# Sequence replacements in a minibinder against a SET domain-containing protein

The target is a SET domain-containing protein from Chloroflexota.

Target sequence: MFKVEEGGSAYGARLVATQPLTAGTVIHRITDYRTTPHPTYQTIQIGPDTHINELGMVAYLNHSCAPNTIIDTSELTISAVQDINAGADLTFFYASTEWEMERPFICLCGAPQCVRLMAGAKHLSVDTLSRYFINAHIRAFVLESLGVPALAQ

Starting binder sequence: HELTEEELKEMKENLLKELEFLEALLERLEKKRKKNKKEPRDNSDDEEPLKVMERYAPFRREFVEELLEVLPRKEEKFEEKEEEEDDDE

Backbone model:
Amino acid sequence: MFKVEEGGSAYGARLVATQPLTAGTVIHRITDYRTTPHPTYQTIQIGPDTHINELGMVAYLNHSCAPNTIIDTSELTISAVQDINAGADLTFFYASTEWEMERPFICLCGAPQCVRLMAGAKHLSVDTLSRYFINAHIRAFVLESLGVPALAQ
Amino acid sequence: HELTEEELKEMKENLLKELEFLEALLERLEKKRKKNKKEPRDNSDDEEPLKVMERYAPFRREFVEELLEVLPRKEEKFEEKEEEEDDDE
Repeated sequence: MFKVEEGGSAYGARLVATQPLTAGTVIHRITDYRTTPHPTYQTIQIGPDTHINELGMVAYLNHSCAPNTIIDTSELTISAVQDINAGADLTFFYASTEWEMERPFICLCGAPQCVRLMAGAKHLSVDTLSRYFINAHIRAFVLESLGVPALAQ
Repeated sequence: HELTEEELKEMKENLLKELEFLEALLERLEKKRKKNKKEPRDNSDDEEPLKVMERYAPFRREFVEELLEVLPRKEEKFEEKEEEEDDDE
């Protein structure tokens, strides 16, 4: 369903669809990974203190403020949220998984709603975040940052 | 830094707009679900690709509702605070 293309984006390498994908399609299930406490530019955060790496081609999934995929960290799936043409870049909203990024960057996606600086969900307003799919660990961090008492769990 | 009263008000207004959107979306999806139960789909026009949004829309609404509950909402405090003491004397 996808391949790595070298070049052709501001980020260098990119993951592209090799066929049309309909909204709702599960594009990929992440099965071969290693857990690490140490985030890098290639890891994906899946829990409060848990990151995964050694993701193969998934590591080339770039950021967009108008993404066409989501990563569900509870199911470890990548799904299309809209119809995707063959040859289009596959993108997700990095703050939907990343609380605080080690390597912030200036977003070049060109979307009208672009957040400009992508540094993780910690650095975005809650009304901005409310417009996106957000994984459970990010929602928990946001609520904690607003002083919501956590249940003793 | 702390949010100003004006920034907080704008943030709440944006959250309320998002909540209205999510409630309308969920209502439309529920009506579509009831319609599909009664009449099998024979037309591809009825097959909207909203399954991912359908799975997550209730969680997004819950999140927006929680945000609206925890953000400050003392509008009277805002008016009294800046009533007449903002002079240069």

All structures and effects on binding are computed estimates, untested by experiment.

## Glu18Val, Phe59Tyr and Val70Ala

The Glu18Val/Phe59Tyr/Val70Ala mutant is predicted to bind far more tightly than the starting binder, which has no reliable placement on the target. Val18 in binder helix 1 now rests against target Ser130, and Ala70 in helix 2 against target Leu146. Binder Tyr59 lies against target Phe133 and Arg139, hydrogen bonds to the backbone of Ile134 and Ala136, and bonds to Arg139 through its own backbone. Its added hydroxyl plausibly helps fix the orientation, although the three effects cannot be separated. This mutant becomes the parent sequence.

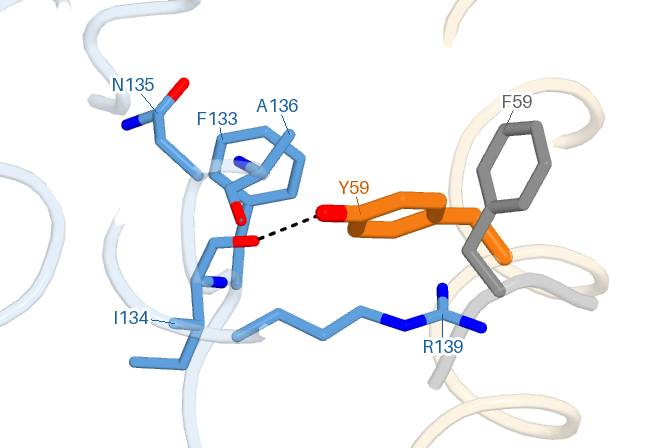
Phe59Tyr, with the old side chain gray, the new one orange, and target residues including Phe133, Ile134, Ala136 and Arg139 blue. In every panel, a dashed line is a polar contact in that particular model; the discussion ignores those that don't recur across predictions.

## Arg55Lys, Tyr56Phe and Leu67Arg

Relative to the parent sequence, Arg55Lys/Tyr56Phe/Leu67Arg greatly reduces predicted binding and leaves no dependable docking geometry. In the parent's helix 2, Tyr56 contacts target Ile70, Asp72 and Phe133 and hydrogen bonds to Asp72, Leu67 meets target Val126, and Arg55 has no stable partner. Removing the hydroxyl and putting a charge beside a nonpolar residue could both contribute.

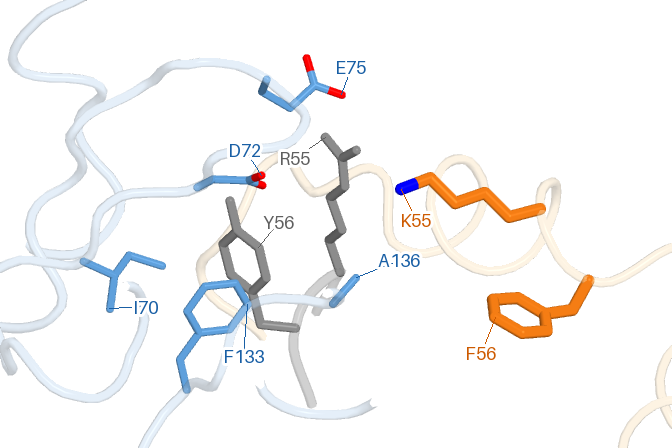
Tyr56Phe and Arg55Lys, overlaid on the parent pose, near target Ile70, Asp72, Glu75 and Phe133.

## Leu15Phe, Val18Gln and Phe63Val

Against the target, the Leu15Phe/Val18Gln/Phe63Val form is predicted to perform far worse than the parent sequence, and its position becomes uncertain. In the parent, Leu15 touches target Val126 and Asp127, Val18 touches target Ser130, and Phe63 sits among target Ile134, Arg139, Val142 and Leu143. Valine may underfill that last site, while the larger side chains may crowd helix 1 against the target.

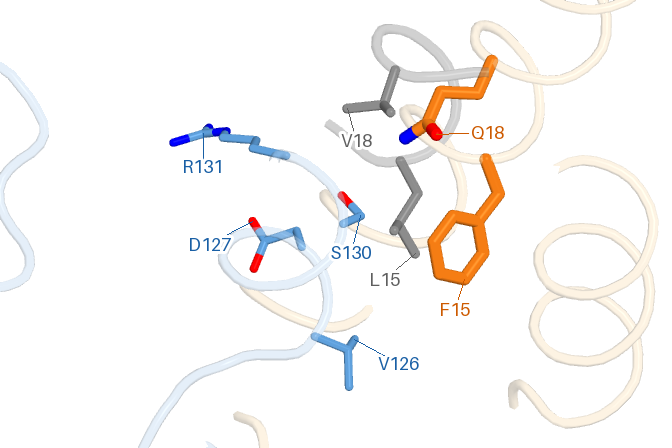
Leu15Phe and Val18Gln, overlaid on the parent pose, near target Val126, Asp127, Ser130 and Arg131.

## Met11Tyr and Arg60Met

With Met11Tyr and Arg60Met in the binder, computed binding is much worse, and no convincing complex forms. The parent's Met11 lies against target Val126 and Asp127, where a rigid ring may fit poorly. Its Arg60 contacts target Tyr132 and hydrogen bonds to the backbone of Ser130 and Arg131, bonds that a methionine side chain cannot donate.

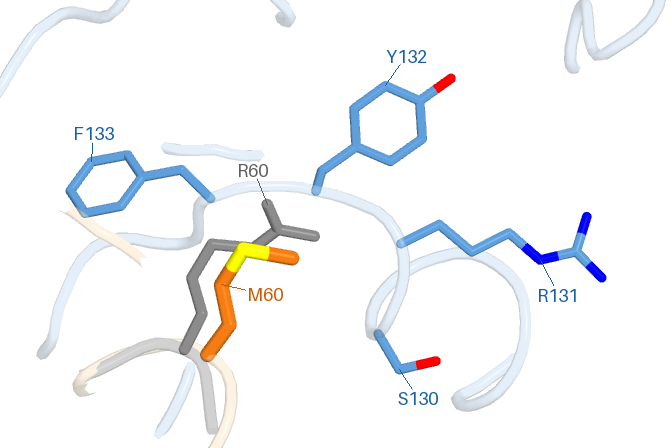
Arg60Met beside target Ser130, Arg131, Tyr132 and Phe133.

## Phe63Trp and Glu66Leu

The Phe63Trp/Glu66Leu pair is predicted to be strongly unfavorable compared with the parent sequence, with no settled binding mode. Binder Glu66 originally touches target Leu143 and forms a salt bridge with Arg139, which leucine cannot preserve. Tryptophan may also be too large for the site that holds binder Phe63.

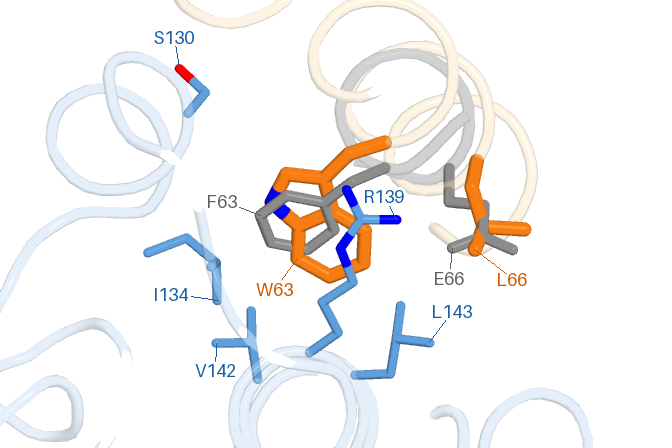
Phe63Trp and Glu66Leu near target Ile134, Arg139, Val142 and Leu143.

## Tyr56Phe and Glu79Gln

The modeled effect of Tyr56Phe/Glu79Gln is reduced target engagement relative to the parent sequence. The binder adopts a different pose, in which Phe56 keeps target Ile70 and Phe133, loses Asp72, and reaches Pro67, Val81 and Tyr132. Binder position 79, in helix 3, has no persistent contact in either form. This suggests that the tyrosine's bond to target Asp72 helps set the orientation.

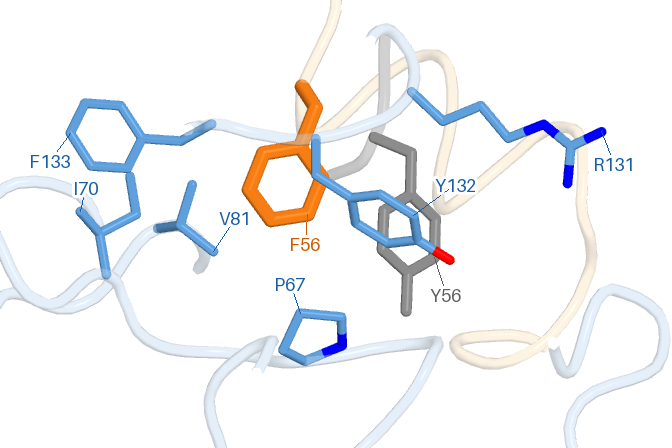
Tyr56Phe, with the parent overlaid on the new pose, near target Pro67, Ile70, Val81, Tyr132 and Phe133.

## Tyr59Arg and Phe63Trp

The Tyr59Arg/Phe63Trp mutant is expected to bind far more loosely than the parent sequence and cannot be placed reliably. Both original rings lie against target Arg139. An arginine at binder position 59 may repel that residue and forfeit the bonds to the target backbone at Ile134 and Ala136, while tryptophan adds bulk nearby.

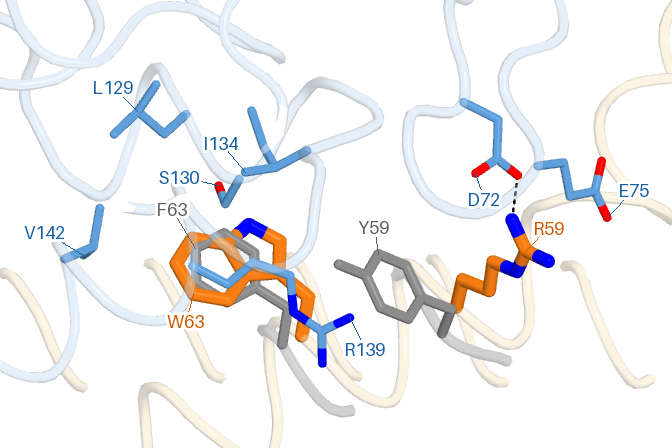
Phe63Trp and Tyr59Arg with target Asp72, Glu75, Ile134, Arg139 and Val142.

## Met53Ser, Glu66Gly and Leu67Lys

Met53Ser/Glu66Gly/Leu67Lys sharply reduces predicted binding relative to the parent sequence, leaving the complex undefined. Binder Met53 has no stable contact in this parent, so the other replacements are easier to interpret. Glycine removes the salt bridge to target Arg139 and may destabilize helix 2, and lysine puts a charge where leucine meets target Val126.

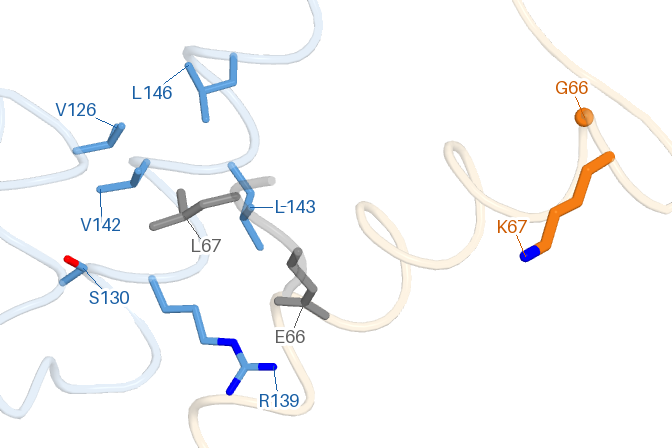
Leu67Lys and Glu66Gly, overlaid on the parent pose, near target Val126, Arg139 and Leu143.

## Asp45Glu and Pro49Asn

Against the target, the Asp45Glu/Pro49Asn form is predicted to perform far better than the parent sequence. Binder Pro49 only grazes target Ala23, whereas Asn49 hydrogen bonds to Thr22 and rests on Gly24 in the same target loop. Binder position 45 makes no lasting contact before or after. Elsewhere in the binder, Met53 gains target Ala23 and Gly24, Arg55 gains a salt bridge to target Asp72, and Leu15 loses target Val126.

Proline lacks a backbone hydrogen-bond donor, so its removal may let helix 2 settle against the loop, though helix-favoring glutamate could also help. Both replacements are carried forward in the new parent sequence.

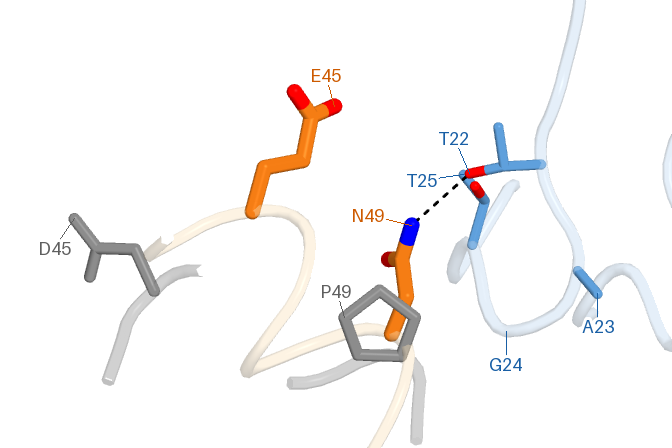
Pro49Asn and Asp45Glu with target Thr22, Ala23, Gly24 and Thr25.

## Tyr56Phe, Phe63Trp and Leu71Phe

With Tyr56Phe, Phe63Trp and Leu71Phe, computed binding falls far below that of the new parent sequence, and no clear pose emerges. The mutant lacks the hydroxyl that bonds to target Asp72 and enlarges the ring facing target Ile134, Arg139 and Val142, either of which may matter. Binder Leu71, in a loop, only brushes target Val126 and Leu146, so its role is unclear.

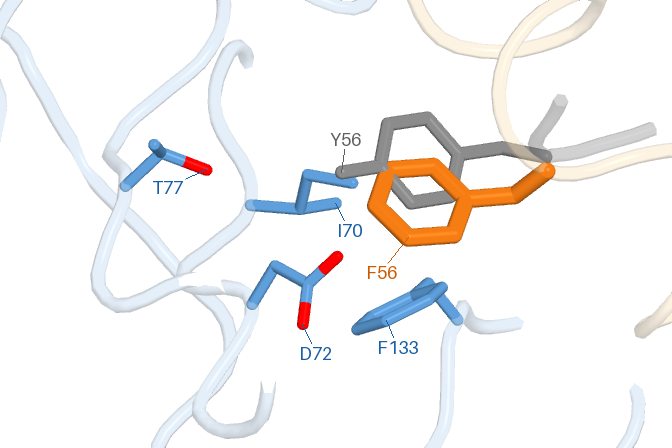
Tyr56Phe, overlaid on the parent pose, near target Ile70, Asp72, Thr77 and Phe133.

## Val18Asp and Glu62Gln

The Val18Asp/Glu62Gln pair is predicted to be highly unfavorable, with no trustworthy placement. Aspartate introduces a charge where the parent's valine lies against target Ser130, possibly at a cost in desolvation and helix stability. Glutamine removes the charge that lets binder Glu62 form a salt bridge with target Arg139.

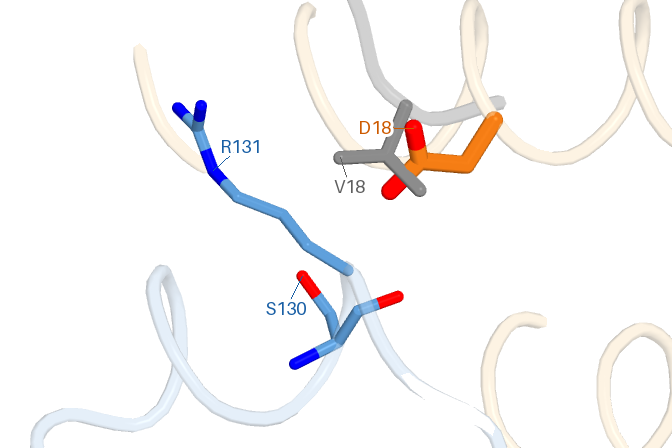
Val18Asp beside target Ser130 and Arg131.

## Leu3Tyr and Phe63Trp

The modeled effect of Leu3Tyr/Phe63Trp is a large drop in target engagement from the parent sequence, with the binding mode unresolved. Binder Leu3 lies in a loop without a consistent target partner. The likelier cause is therefore tryptophan, which may not fit the space phenylalanine occupies among target Ile134, Arg139 and Val142.

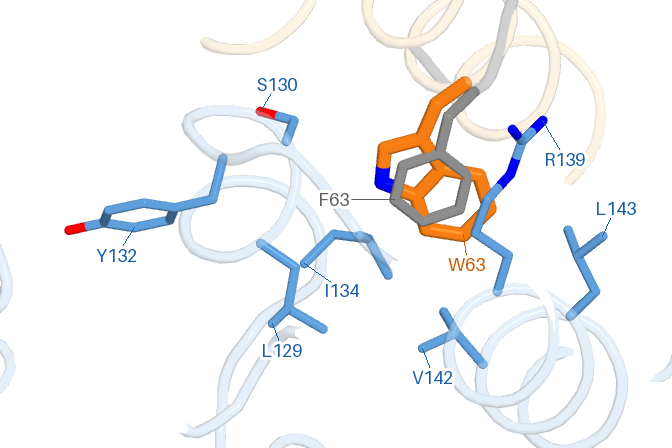
Phe63Trp amid target residues including Ile134, Arg139, Val142 and Leu143.

## Asn14Ser, Tyr56Phe and Glu89Asn

The Asn14Ser/Tyr56Phe/Glu89Asn mutant is expected to bind much more loosely than the parent sequence and does not dock convincingly. The shorter serine may miss the hydrogen bond from binder Asn14 to target Asp127, and phenylalanine cannot keep the one to target Asp72. The binder's terminal Glu89 has no regular contact to lose.

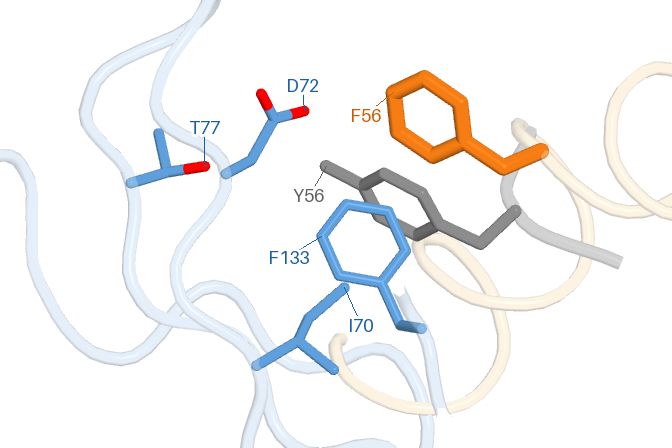
Tyr56Phe, superimposed on the parent pose, with target Ile70, Asp72, Thr77 and Phe133.

## Asn49Gln and Met53Ile

Relative to the parent sequence, Asn49Gln/Met53Ile greatly reduces predicted binding. Binder Gln49 only skims target Thr22 and Ala23, losing asparagine's hydrogen bond and its contact with target Gly24. Binder Ile53 retains none of methionine's contacts with target Ala23, Gly24 and Val81. Both replacements conserve chemical class, so this surface appears sensitive to side-chain length and shape.

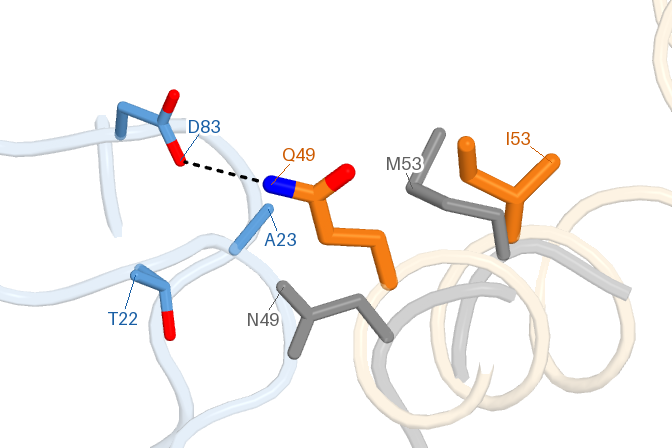
Asn49Gln and Met53Ile, with the parent overlaid on the new pose, near target Thr22, Ala23 and Asp83.

## Phe63Gln and Leu67Ala

Against the target, the Phe63Gln/Leu67Ala form is predicted to fare far worse than the parent sequence, without a well-defined complex. A polar amide replaces the ring facing target Ile134, Arg139 and Val142, and alanine probably cannot reach target Val126. Together they likely strip much of the hydrophobic contact from helix 2.

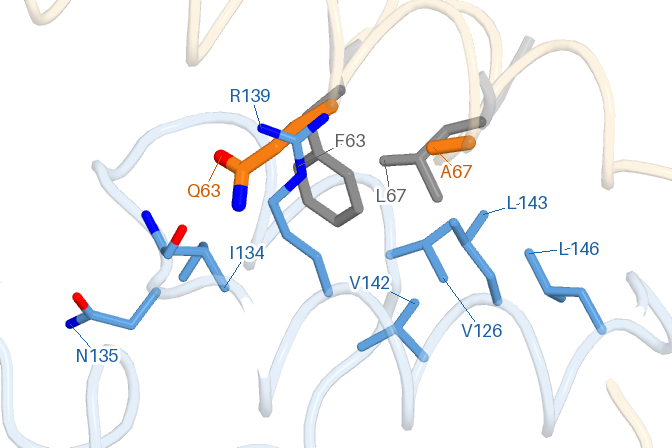
Phe63Gln and Leu67Ala, overlaid on the parent pose, near target Val126, Ile134, Arg139 and Val142.

## Asn49Ile, Tyr56His and Phe63Trp

With Asn49Ile, Tyr56His and Phe63Trp, computed binding is much worse than for the parent sequence, and the orientation is uncertain. The isoleucine side chain cannot hydrogen bond to target Thr22. Histidine may fall short of target Asp72 and cover less of Ile70 and Phe133, while tryptophan may again overfill its site.

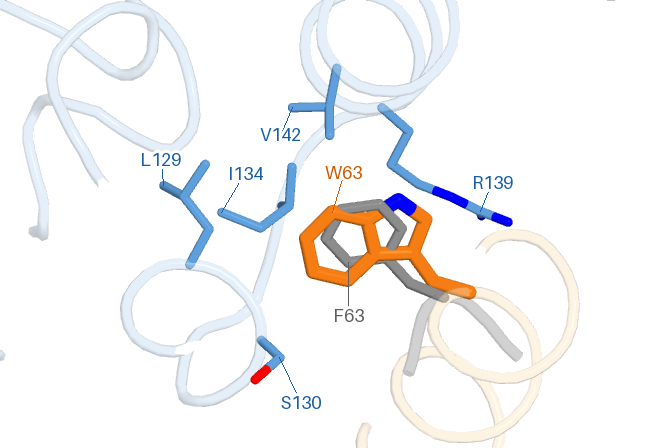
Phe63Trp near target Leu129, Ser130, Ile134, Arg139 and Val142.

## Final design and target preferences

The best design carries Glu18Val, Asp45Glu, Pro49Asn, Phe59Tyr and Val70Ala. It has a confidently modeled interface and is predicted to bind far better than the starting binder.

Final binder sequence: HELTEEELKEMKENLLKVLEFLEALLERLEKKRKKNKKEPRDNSEDEENLKVMERYAPYRREFVEELLEALPRKEEKFEEKEEEEDDDE

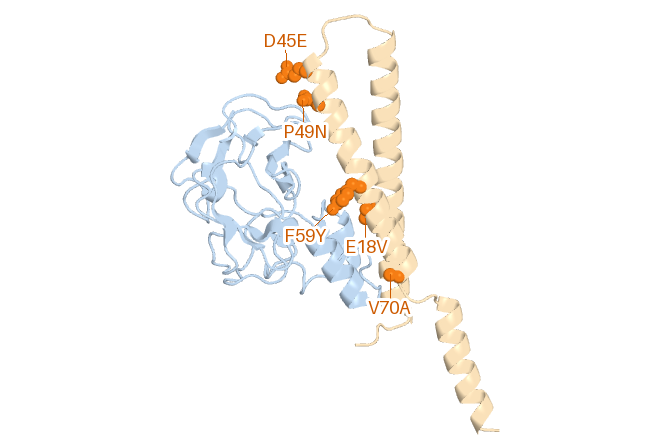
The final complex, with the target pale blue, the binder pale orange and side chains that differ from the start as orange spheres.

The predictions favor an interface centered on three aromatic residues in binder helix 2. Tyr56 and Tyr59 combine ring contact with hydrogen bonds, to target Asp72 and the target backbone respectively, and Phe63 fits among target Ile134, Arg139 and Val142. Charged binder residues flank them: Glu62 and Glu66 pair with target Arg139, Arg55 pairs with target Asp72 and Glu75, and Arg60 bonds to the target backbone at Ser130 and Arg131.

At one end of this helix, the models favor a short amide at position 49 and a flexible methionine at 53, facing the target loop from Thr22 to Gly24. At the other, nonpolar Leu67 and Ala70 meet target Val126 and Val148. Helix 1 adds nonpolar Met11, Leu15 and Val18 along target Val126, Asp127 and Ser130, with binder Asn14 bonding to the aspartate.

The predictions disfavor losing tyrosine at binder position 56 or 59, making position 63 larger, smaller or polar, neutralizing positions 60, 62 or 66, and charging or shortening Leu67. Every mutant combines several replacements, so these preferences are inferences, best supported at positions 56 and 63.